The target is elongation factor P from asterids, possibly a single domain of the protein.

Target sequence: MEPDTYSQLEVPRHLFGESLVYLQDDMKVTVQLYDERPMSVSIPNRVTCTVAEAAQALKGSGPTPYKKVLLDNGLTVQVPAHIFAGDKIIVSTSDNSYVGRA

Starting nanobody, with residues numbered sequentially along the chain: QVQLQESGGGLVQPGGSLRLSCAASGRTDGILAMSWFRQAPGKEREFVAVAAFIDGDIFYADSVQGRFTVSRDDAKNTVYLQMNSLKPEDTAVYYCAIRKLDEYGRPERYWGQGTQVTVSS

Co-folded model of the target and the binder:
Amino acid sequence: MEPDTYSQLEVPRHLFGESLVYLQDDMKVTVQLYDERPMSVSIPNRVTCTVAEAAQALKGSGPTPYKKVLLDNGLTVQVPAHIFAGDKIIVSTSDNSYVGRA
Amino acid sequence: QVQLQESGGGLVQPGGSLRLSCAASGRTDGILAMSWFRQAPGKEREFVAVAAFIDGDIFYADSVQGRFTVSRDDAKNTVYLQMNSLKPEDTAVYYCAIRKLDEYGRPERYWGQGTQVTVSS
């Protein structure tokens, strides 16, 4: 018996589907098994992501309430205008939407 | 590792057009996005446009919206920046950037060497 040794479970990428993009180090996921084989995977409903690239407002334009940004994981999301590259934000993984600042 | 080759810069009159290209080669697995930045003399490098590969979205800085268009050739790992209705304010070194996963699965940004665009009478 090796009480300090953890078993590793290989989970096929296709079980994550579109959620694969949100995987991060130290992220907790839930795996449902059948006959000791993975059948489904769920990730947290909210994850913290880092903004990689953000559009700037057009010179002379009024403020826009939301703008598109690119996250480090390659997704695009709409965020309030005060969010800039390098900021950490909370994203809802069910609909890929901005929740708030991290 | 990954290598970026930019081309298509040059001198053009106001109102003219140029088409920039950025081709990625080498370790091109795990590309998340390809984007364009520019830097005018004495100014900070600024975002111009991005093609996000994961969800297929493309978006632009407000200052170029409606004048610049990004397109992709996925077979060649190449993005293009079609620049129309150029203005003297568009004069800058234009840089291609790629965001991809490194060997540890972490997102990293890699830069090209840049191509000069000059809009002048």
């Amino acid at each position: 018996m090796e009480p300090d040794t953890y078993s590793q479970l290989e989970v096929p990428r296709h079980l994550f589907g579109e959620s694969l993009v949100y995987l991060q180090d130290d992220m907790k996921v839930t795996v449902q098994l059948y006959d000791e084989r993975p059948m489904s995977v769920s990730i947290p409903n909210r994850v913290t992501c880092t903004v990689a690239e953000a559009a700037q407002a057009l010179k002379g334009s009024g403020p826009t309430p939301y703008k598109k940004v690119l996250l480090d994981n390659g997704l695009t999301v709409q965020v309030p205008a005060h969010i800039f590259a390098g900021d950490k934000i909370i994203v809802s993984t069910s609909d890929n939407s901005y929740v708030g600042r991290a | 590792q990954v290598q970026l080759q930019e081309s298509g810069g040059g001198l053009v009159q106001p109102g003219g057009s140029l088409r920039l290209s950025c081709a990625a080669s080498g370790r091109t697995d795990g590309i998340l996005a390809m984007s364009w930045f520019r830097q005018a003399p004495g100014k900070e490098r600024e975002f111009v446009a991005v093609a996000a590969f994961i969800d297929g979205d493309i978006f632009y800085a407000d200052s170029v919206q409606g004048r610049f268009t990004v397109s992709r050739d996925d077979a060649k790992n190449t993005v293009y920046l079609q620049m129309n209705s150029l203005k003297p304010e568009d004069t800058a070194v234009y840089y291609c950037a790629i965001r991809k996963l490194d060997e540890y699965g972490r997102p990293e940004r890699y830069w090209g060497q840049g191509t000069q665009v000059t809009v002048s009478s």

Every structure described here is a computer model of the binder with its target, and every binding outcome is a prediction from those models, not a measurement.

## Step 1: Ser35Arg

With Ser35Arg in the binder's CDR1, computed binding goes down sharply. In the starting design, Ser35 makes a hydrogen bond to Glu53, on a strand of the target. Arginine might seem a natural partner for a glutamate, but the mutant cannot be placed on the target with confidence. A likely reason is space: the binder's Phe37 and Phe47 already lie against the same glutamate, and a long side chain may not fit where a serine does. The starting design remains the best so far.

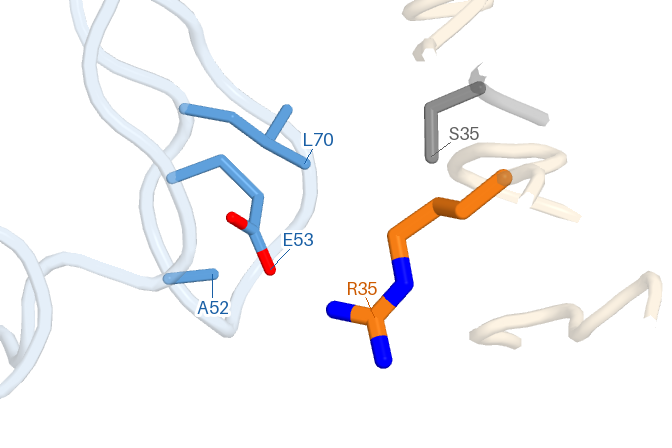
Ser35Arg near target Ala52, Glu53 and Leu70, with the old side chain in gray, the new one in orange and the target's residues in blue. Dashes in these pictures mark polar contacts in a single prediction; only those that persist from model to model count as bonds in the text.

## Step 2: Ile58Thr

Ile58Thr, in CDR2, leaves computed binding about the same. The isoleucine has no consistent contact with the target, and the smaller, more polar threonine only grazes target Lys68. Its neighbors in the binder, Asp57 and Phe59, both engage that lysine, but position 58 itself seems to contribute little. The mutation is not kept.

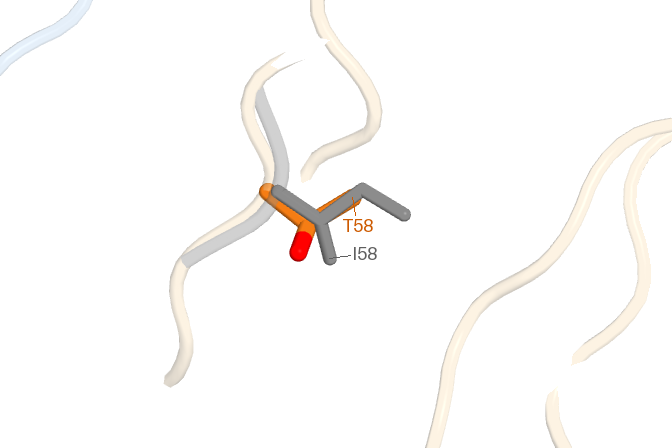
Ile58Thr on the binder, with no target residue close enough to be drawn.

## Step 3: Val50Ile + Arg99Lys

Computed binding goes down when Val50Ile in CDR2 is combined with Arg99Lys in CDR3. The binder's Val50 is only just in reach of target Glu53 and Leu70, and the larger isoleucine rests against both. Arg99 lies along target Ala52 and Asp72 and forms a salt bridge with the aspartate. Lysine keeps that salt bridge but gives up the packing.

Elsewhere, binder Leu32 gains contact with target Gly74, while Ser35 loses its hydrogen bond to target Glu53, Ile54 comes away from target Leu75, and Phe59 from target Thr76. Keeping the charge at position 99 is evidently not enough to hold the prediction level, although this step cannot divide the loss between the two mutations. Neither is carried forward.

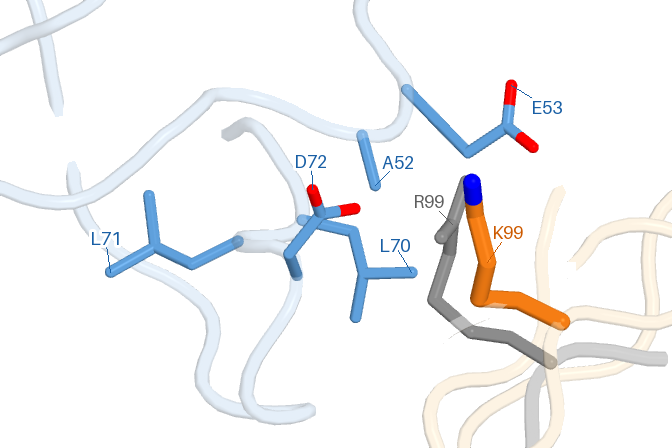
Arg99Lys with target Ala52, Glu53, Leu70, Leu71 and Asp72.

## Step 4: Ala52Ser

The binder mutation Ala52Ser, in CDR2, makes computed binding go up. The alanine sits close to target Leu70, Gly74 and Thr76 but hardly engages them. Serine adds a hydroxyl that forms a hydrogen bond to the backbone of Gly74, and binder Val50 now settles against target Leu70.

Glycine has no side chain to grip, so its backbone is the natural place for a polar contact. Serine probably helps because it supplies that bond with almost no added bulk. This variant becomes the best design so far, and the next steps build on it.

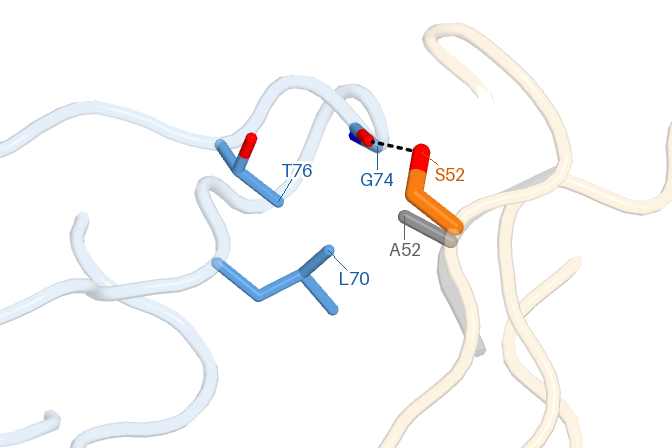
The binder's Ala52Ser beside target Leu70, Gly74 and Thr76.

## Step 5: Ile54Val

After Ile54Val in CDR2, computed binding is essentially unchanged. The binder's Ile54 covers target Gly74 and Leu75, and valine, one carbon shorter, reaches both as well. The branched, nonpolar base that the two side chains share appears to be enough for this contact. Isoleucine stays.

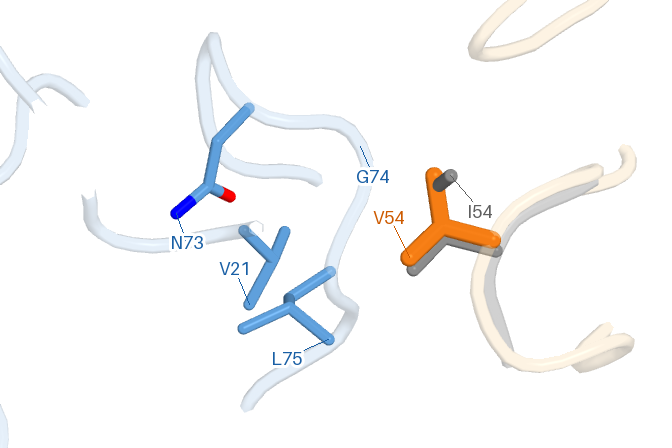
Ile54Val with target Val21, Asn73, Gly74 and Leu75.

## Step 6: Val50Ile

On its own, Val50Ile has no clear effect on computed binding. Valine touches target Leu70, and isoleucine extends that contact to target Glu53. The surrounding polar contacts rearrange. Binder Arg99 gains a salt bridge with Glu53 and a hydrogen bond to the backbone of target Ala52, but no longer packs against target Asp72. Binder Ser35 loses its hydrogen bond to Glu53, and Arg109 loses its bond to the Ala52 backbone.

The gains and losses seem to cancel, and Val50 is retained. The result points toward Arg99Lys as the cause of the drop in step 3, though only tentatively, because the binder now also carries Ser52.

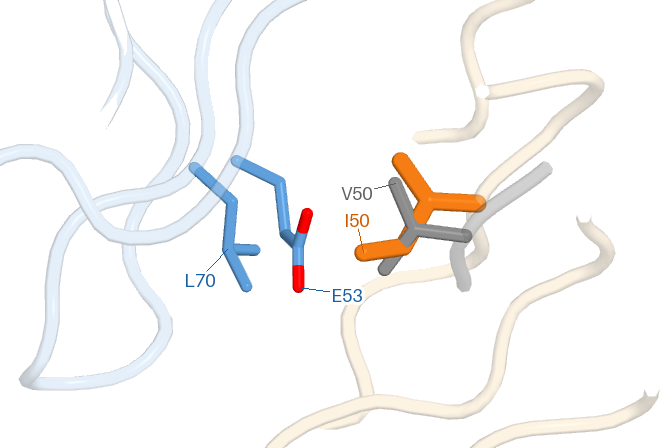
Val50Ile next to target Glu53 and Leu70.

## Step 7: Ser35Tyr + Ser52Asp

Ser35Tyr + Ser52Asp sends computed binding steeply down. The mutations replace two binder serines that make hydrogen bonds, Ser35 to target Glu53 and Ser52 to the backbone of target Gly74, and the variant has no reliable modeled position on the target.

Tyrosine may be too bulky at position 35, as arginine seems to be. Aspartate at position 52 would bring a negative charge close to target Leu70 and, unlike serine, could not donate a hydrogen bond to a backbone carbonyl. Either mutation or both could be responsible, and both serines stay.

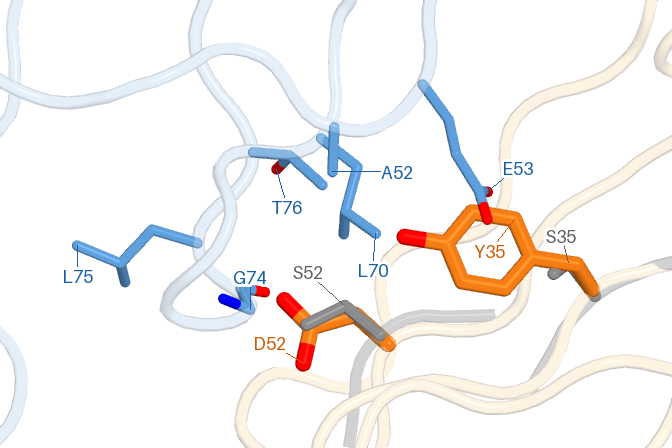
Ser35Tyr + Ser52Asp laid onto the earlier design's pose, with target Ala52, Glu53, Leu70, Gly74, Leu75 and Thr76.

## Step 8: Phe53Tyr + Arg99Met

With Phe53Tyr in CDR2 and Arg99Met in CDR3, computed binding goes up. Binder position 53 makes no lasting contact with the target as either phenylalanine or tyrosine. At position 99, methionine gives up the salt bridge to target Asp72, keeps the packing against target Ala52 and Asp72, and adds contact with target Leu70. Binder Arg109 also comes to lie against target Glu53.

A flexible, nonpolar side chain is a plausible match for the surface formed by the target's alanine and leucine. Together with step 3, where lysine keeps the salt bridge and loses the packing, this suggests that covering the patch matters more than pairing charges. Methionine is the likelier source of the gain, but it is not tested alone, and an indirect effect of the tyrosine is possible. Both mutations join Ser52 in the best design so far.

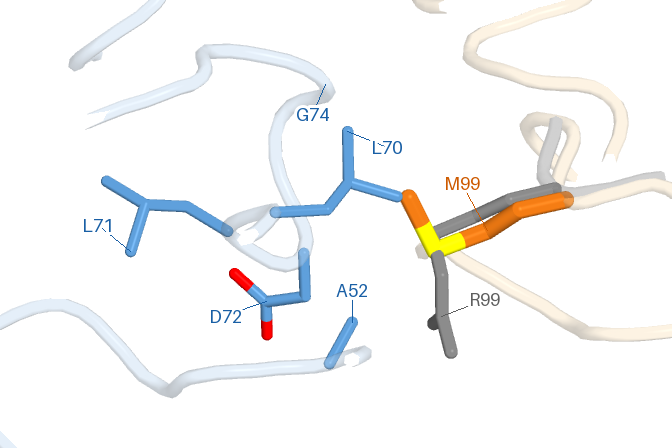
Arg99Met with target Ala52, Leu70, Leu71, Asp72 and Gly74.

## Step 9: Ile54Val

Ile54Val is repeated on the updated design, and computed binding holds steady. As before, valine lies against target Gly74 and Leu75 just as isoleucine does. The changes at binder positions 53 and 99 do not appear to make this site any more sensitive to a missing carbon, and Ile54 remains.

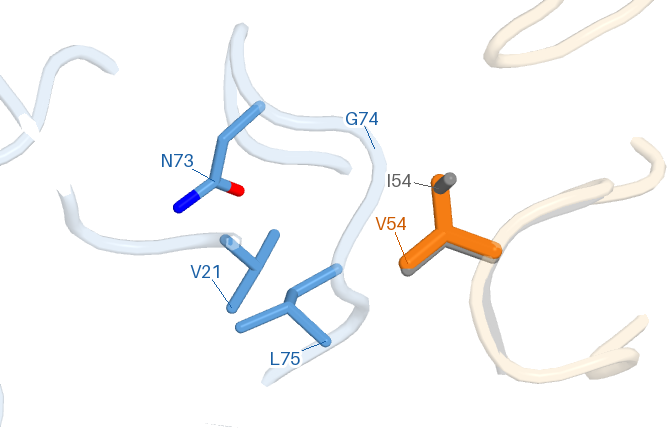
Ile54Val among target Val21, Asn73, Gly74 and Leu75.

## Step 10: Met34Arg + Ile54Val

Pairing Met34Arg in CDR1 with Ile54Val leaves computed binding about where it was. Valine again preserves the contacts with target Gly74 and Leu75, while neither methionine nor arginine at binder position 34 engages the target in any sustained way.

The contrast with arginine at position 35 probably reflects the way neighboring side chains on a strand face opposite directions. Position 34 usually points into a nanobody's core, so a charge there could harm folding even with predicted binding unaffected. The pair is not adopted.

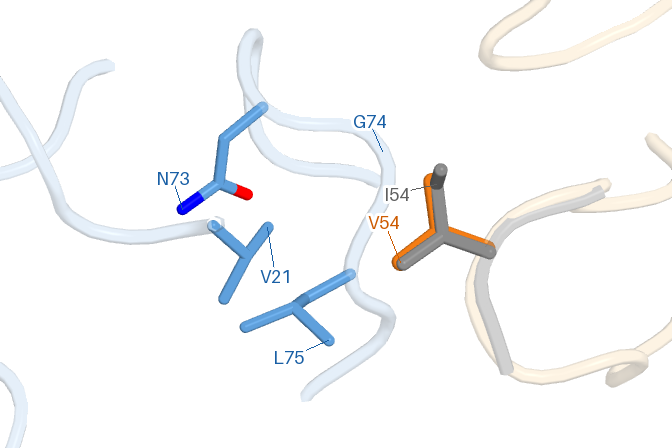
The Ile54Val mutation of this pair, with target Val21, Asn73, Gly74 and Leu75.

## Step 11: Ile54Val + Ile58Thr

Computed binding stays level with Ile54Val + Ile58Thr. Binder position 54 still covers target Gly74 and Leu75, and position 58 only brushes target Lys68 with either side chain. A salt bridge appears between binder Arg106 in CDR3 and target Asp25, away from the main site, but brings no evident benefit. Two mutations that are neutral separately are also neutral together, and the best design so far is unchanged.

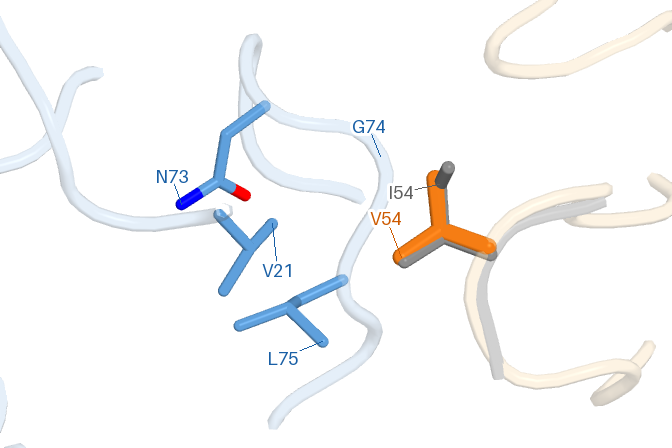
Ile54Val from the double mutant, shown with target Val21, Asn73, Gly74 and Leu75.

## Step 12: Ser52His

Ser52His in the binder makes computed binding go down by a large margin. The serine that bonds to the backbone of target Gly74 gives way to a much larger ring, and the modeling no longer settles on a dependable complex.

Histidine can form hydrogen bonds, so size is the more likely problem in the narrow space by target Leu70, Gly74 and Thr76. That reading fits the whole series at this position: alanine is accommodated, serine improves the prediction, and the variants with aspartate or histidine lose a well-defined fit. Ser52 is kept.

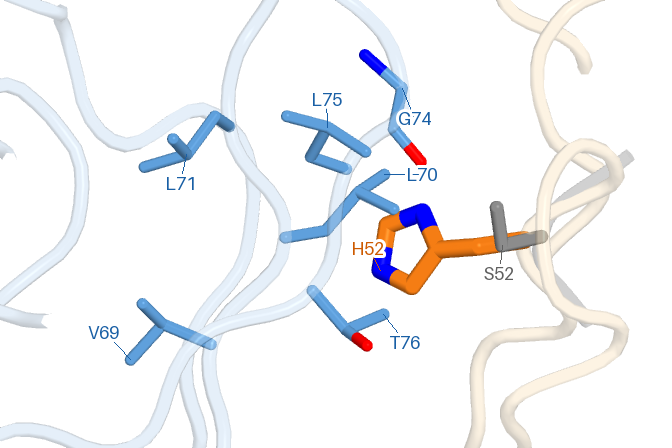
Ser52His laid onto the earlier design's pose, with target Val69, Leu70, Leu71, Gly74, Leu75 and Thr76.

## Step 13: Ile58Thr

Ile58Thr, now alone on the best design so far, makes no real difference to computed binding. Both side chains have only marginal contact with target Lys68. In agreement with steps 2 and 11, this binder position seems to lie at the margin of the interface, where either a nonpolar or a small polar residue is tolerated. Isoleucine is left in place.

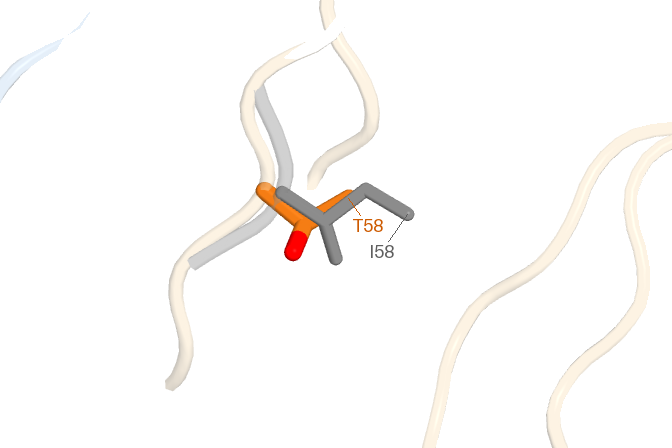
Ile58Thr, with no target residue near enough to appear.

## Step 14: Phe59Ser

When Phe59Ser is introduced in CDR2, computed binding goes far down. The binder's phenylalanine spreads across target Lys68, Val69 and Leu70 on one strand and Thr76 on another. Serine retains only the contact with Lys68, and the binder shifts on the target.

The ring probably acts as an anchor, burying a broad nonpolar surface and helping to set the binder's orientation. A small hydroxyl side chain cannot span the two strands. Because this is a single mutation, the loss can be assigned to position 59, and Phe59 stays.

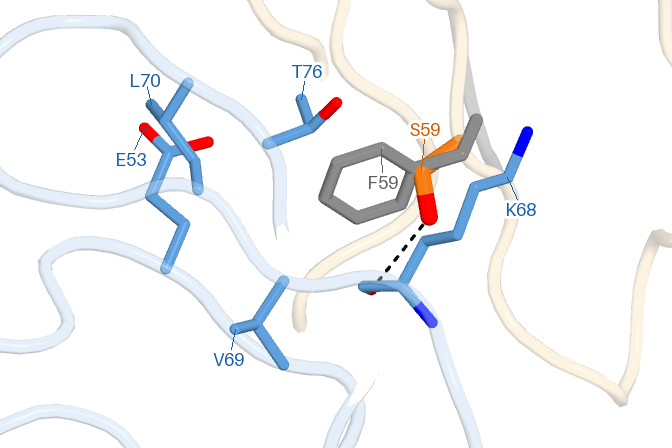
Phe59Ser with target Glu53, Lys68, Val69, Leu70 and Thr76.

## Step 15: Val50Phe + Asp55Asn

Val50Phe + Asp55Asn, both in CDR2, brings computed binding down heavily. Where valine touches target Leu70, phenylalanine also reaches target Val69 and Thr76, ground already covered by the binder's Phe59. Phe59 loses contact with Val69, and the framework residue Phe47 comes away from target Glu53 and Ala54.

Binder Asp55 packs against target Leu75 and Thr76 and hydrogen-bonds to both the side chain and the backbone of Thr76. Asparagine keeps only the side-chain bond. The new ring may crowd its neighbors, and the amide may be a poorer partner for the backbone than the carboxylate, but the two effects cannot be separated here. Neither mutation is retained.

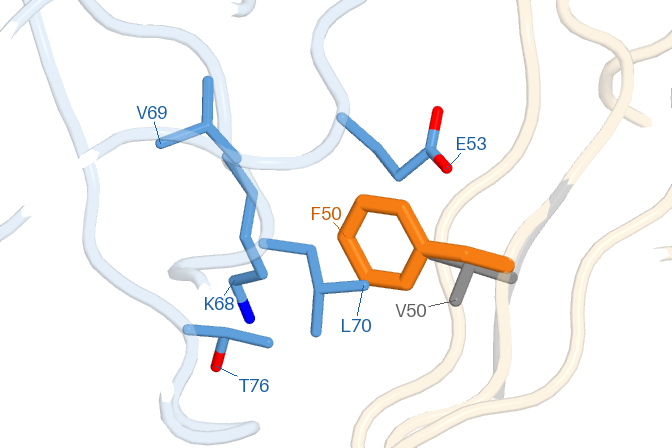
Val50Phe with target Glu53, Lys68, Val69, Leu70 and Thr76.

## Step 16: Glu103Asp

Computed binding shows little change with Glu103Asp in CDR3. The mutation shortens the side chain and keeps its negative charge, and neither version makes a stable contact with the target. This part of the binder's loop probably has little role in recognition, so the step says little about the target's preferences. Glu103 remains.

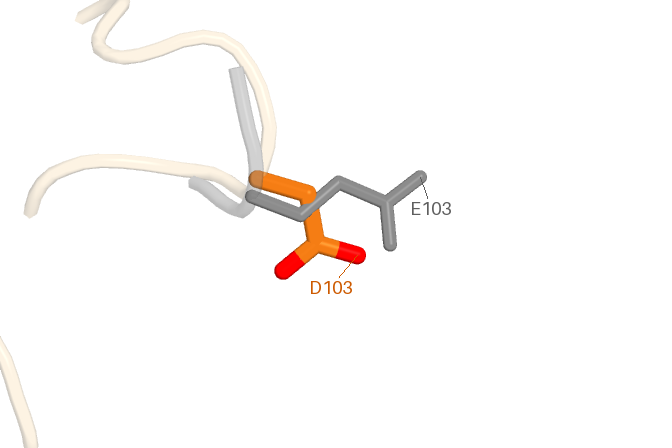
Glu103Asp on the binder, with no target residue within drawing distance.

## Step 17: Asp55Leu + Phe59Tyr

With Asp55Leu + Phe59Tyr, computed binding goes down greatly. Both original binder residues meet target Thr76, Asp55 through hydrogen bonds and Phe59 as part of its packing across target Lys68, Val69 and Leu70. The variant yields no trustworthy placement, so its new contacts are unknown.

Leucine cannot make the aspartate's side-chain hydrogen bonds, and tyrosine adds a hydroxyl to a ring that may have little room to spare. Both variants that replace Asp55 fare badly, but each carries a second mutation, so the case for aspartate is only suggestive. The pair is not carried forward.

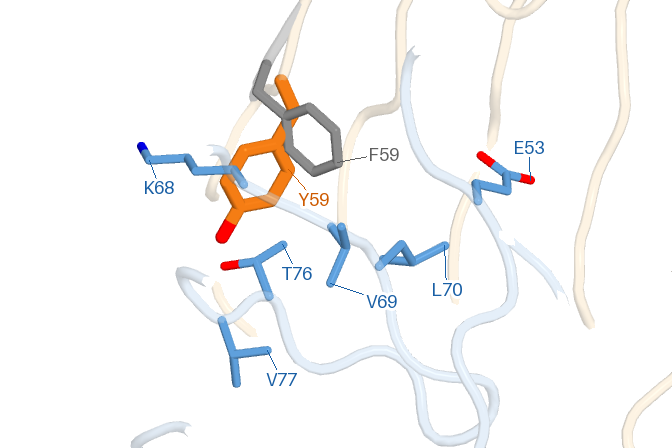
Phe59Tyr laid onto the earlier design's pose, with target Glu53, Lys68, Val69, Leu70, Thr76 and Val77.

## The final design and what the target favors

The best design overall comes from step 8 and carries Ala52Ser + Phe53Tyr + Arg99Met. Its computed binding is far above that of the starting nanobody, and the modeled interface is of moderate confidence.

Final sequence: QVQLQESGGGLVQPGGSLRLSCAASGRTDGILAMSWFRQAPGKEREFVAVASYIDGDIFYADSVQGRFTVSRDDAKNTVYLQMNSLKPEDTAVYYCAIMKLDEYGRPERYWGQGTQVTVSS

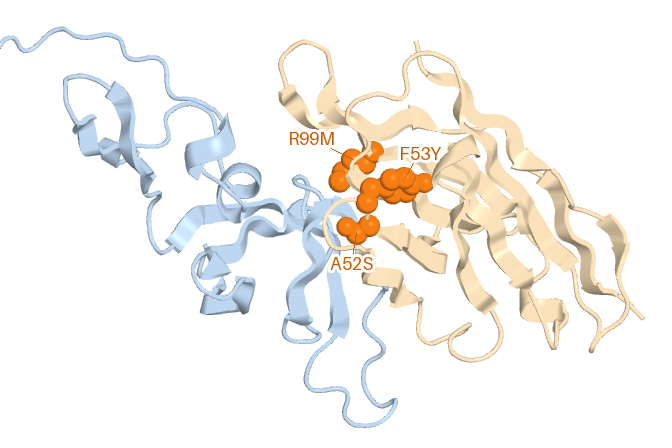
The final complex, with the target in pale blue, the binder in pale orange and the side chains that differ from the start as orange spheres.

The predictions favor a binder that covers the target's strands from Lys68 to Thr76, together with nearby Ala52 and Glu53. Target Leu70 is the nonpolar center, met by binder Ala33, Val50, Phe59 and Met99. Phenylalanine at position 59 has the clearest support as an anchor. Position 50 accepts valine or isoleucine, as does position 54 over target Gly74 and Leu75. At position 99, a long nonpolar side chain appears preferable to a salt bridge with target Asp72, although that gain comes paired with Phe53Tyr.

Around this center, the models favor compact polar groups: serine at binder position 52 for the Gly74 backbone, serine at 35 beside Glu53, and probably aspartate at 55 for Thr76. Binder Asp57 pairs with target Lys68 and Arg109 with target Glu53, while Phe37 and Phe47 flank that glutamate, but none of these four is tested by mutation. The substitutions tried at binder positions 34, 58 and 103 offer no predicted gain.

The predictions argue against bulky side chains at positions 35 and 52 and against shrinking Phe59. With less certainty, they also disfavor a ring at position 50, lysine at 99 and any replacement of Asp55 that gives up its hydrogen bonds to target Thr76.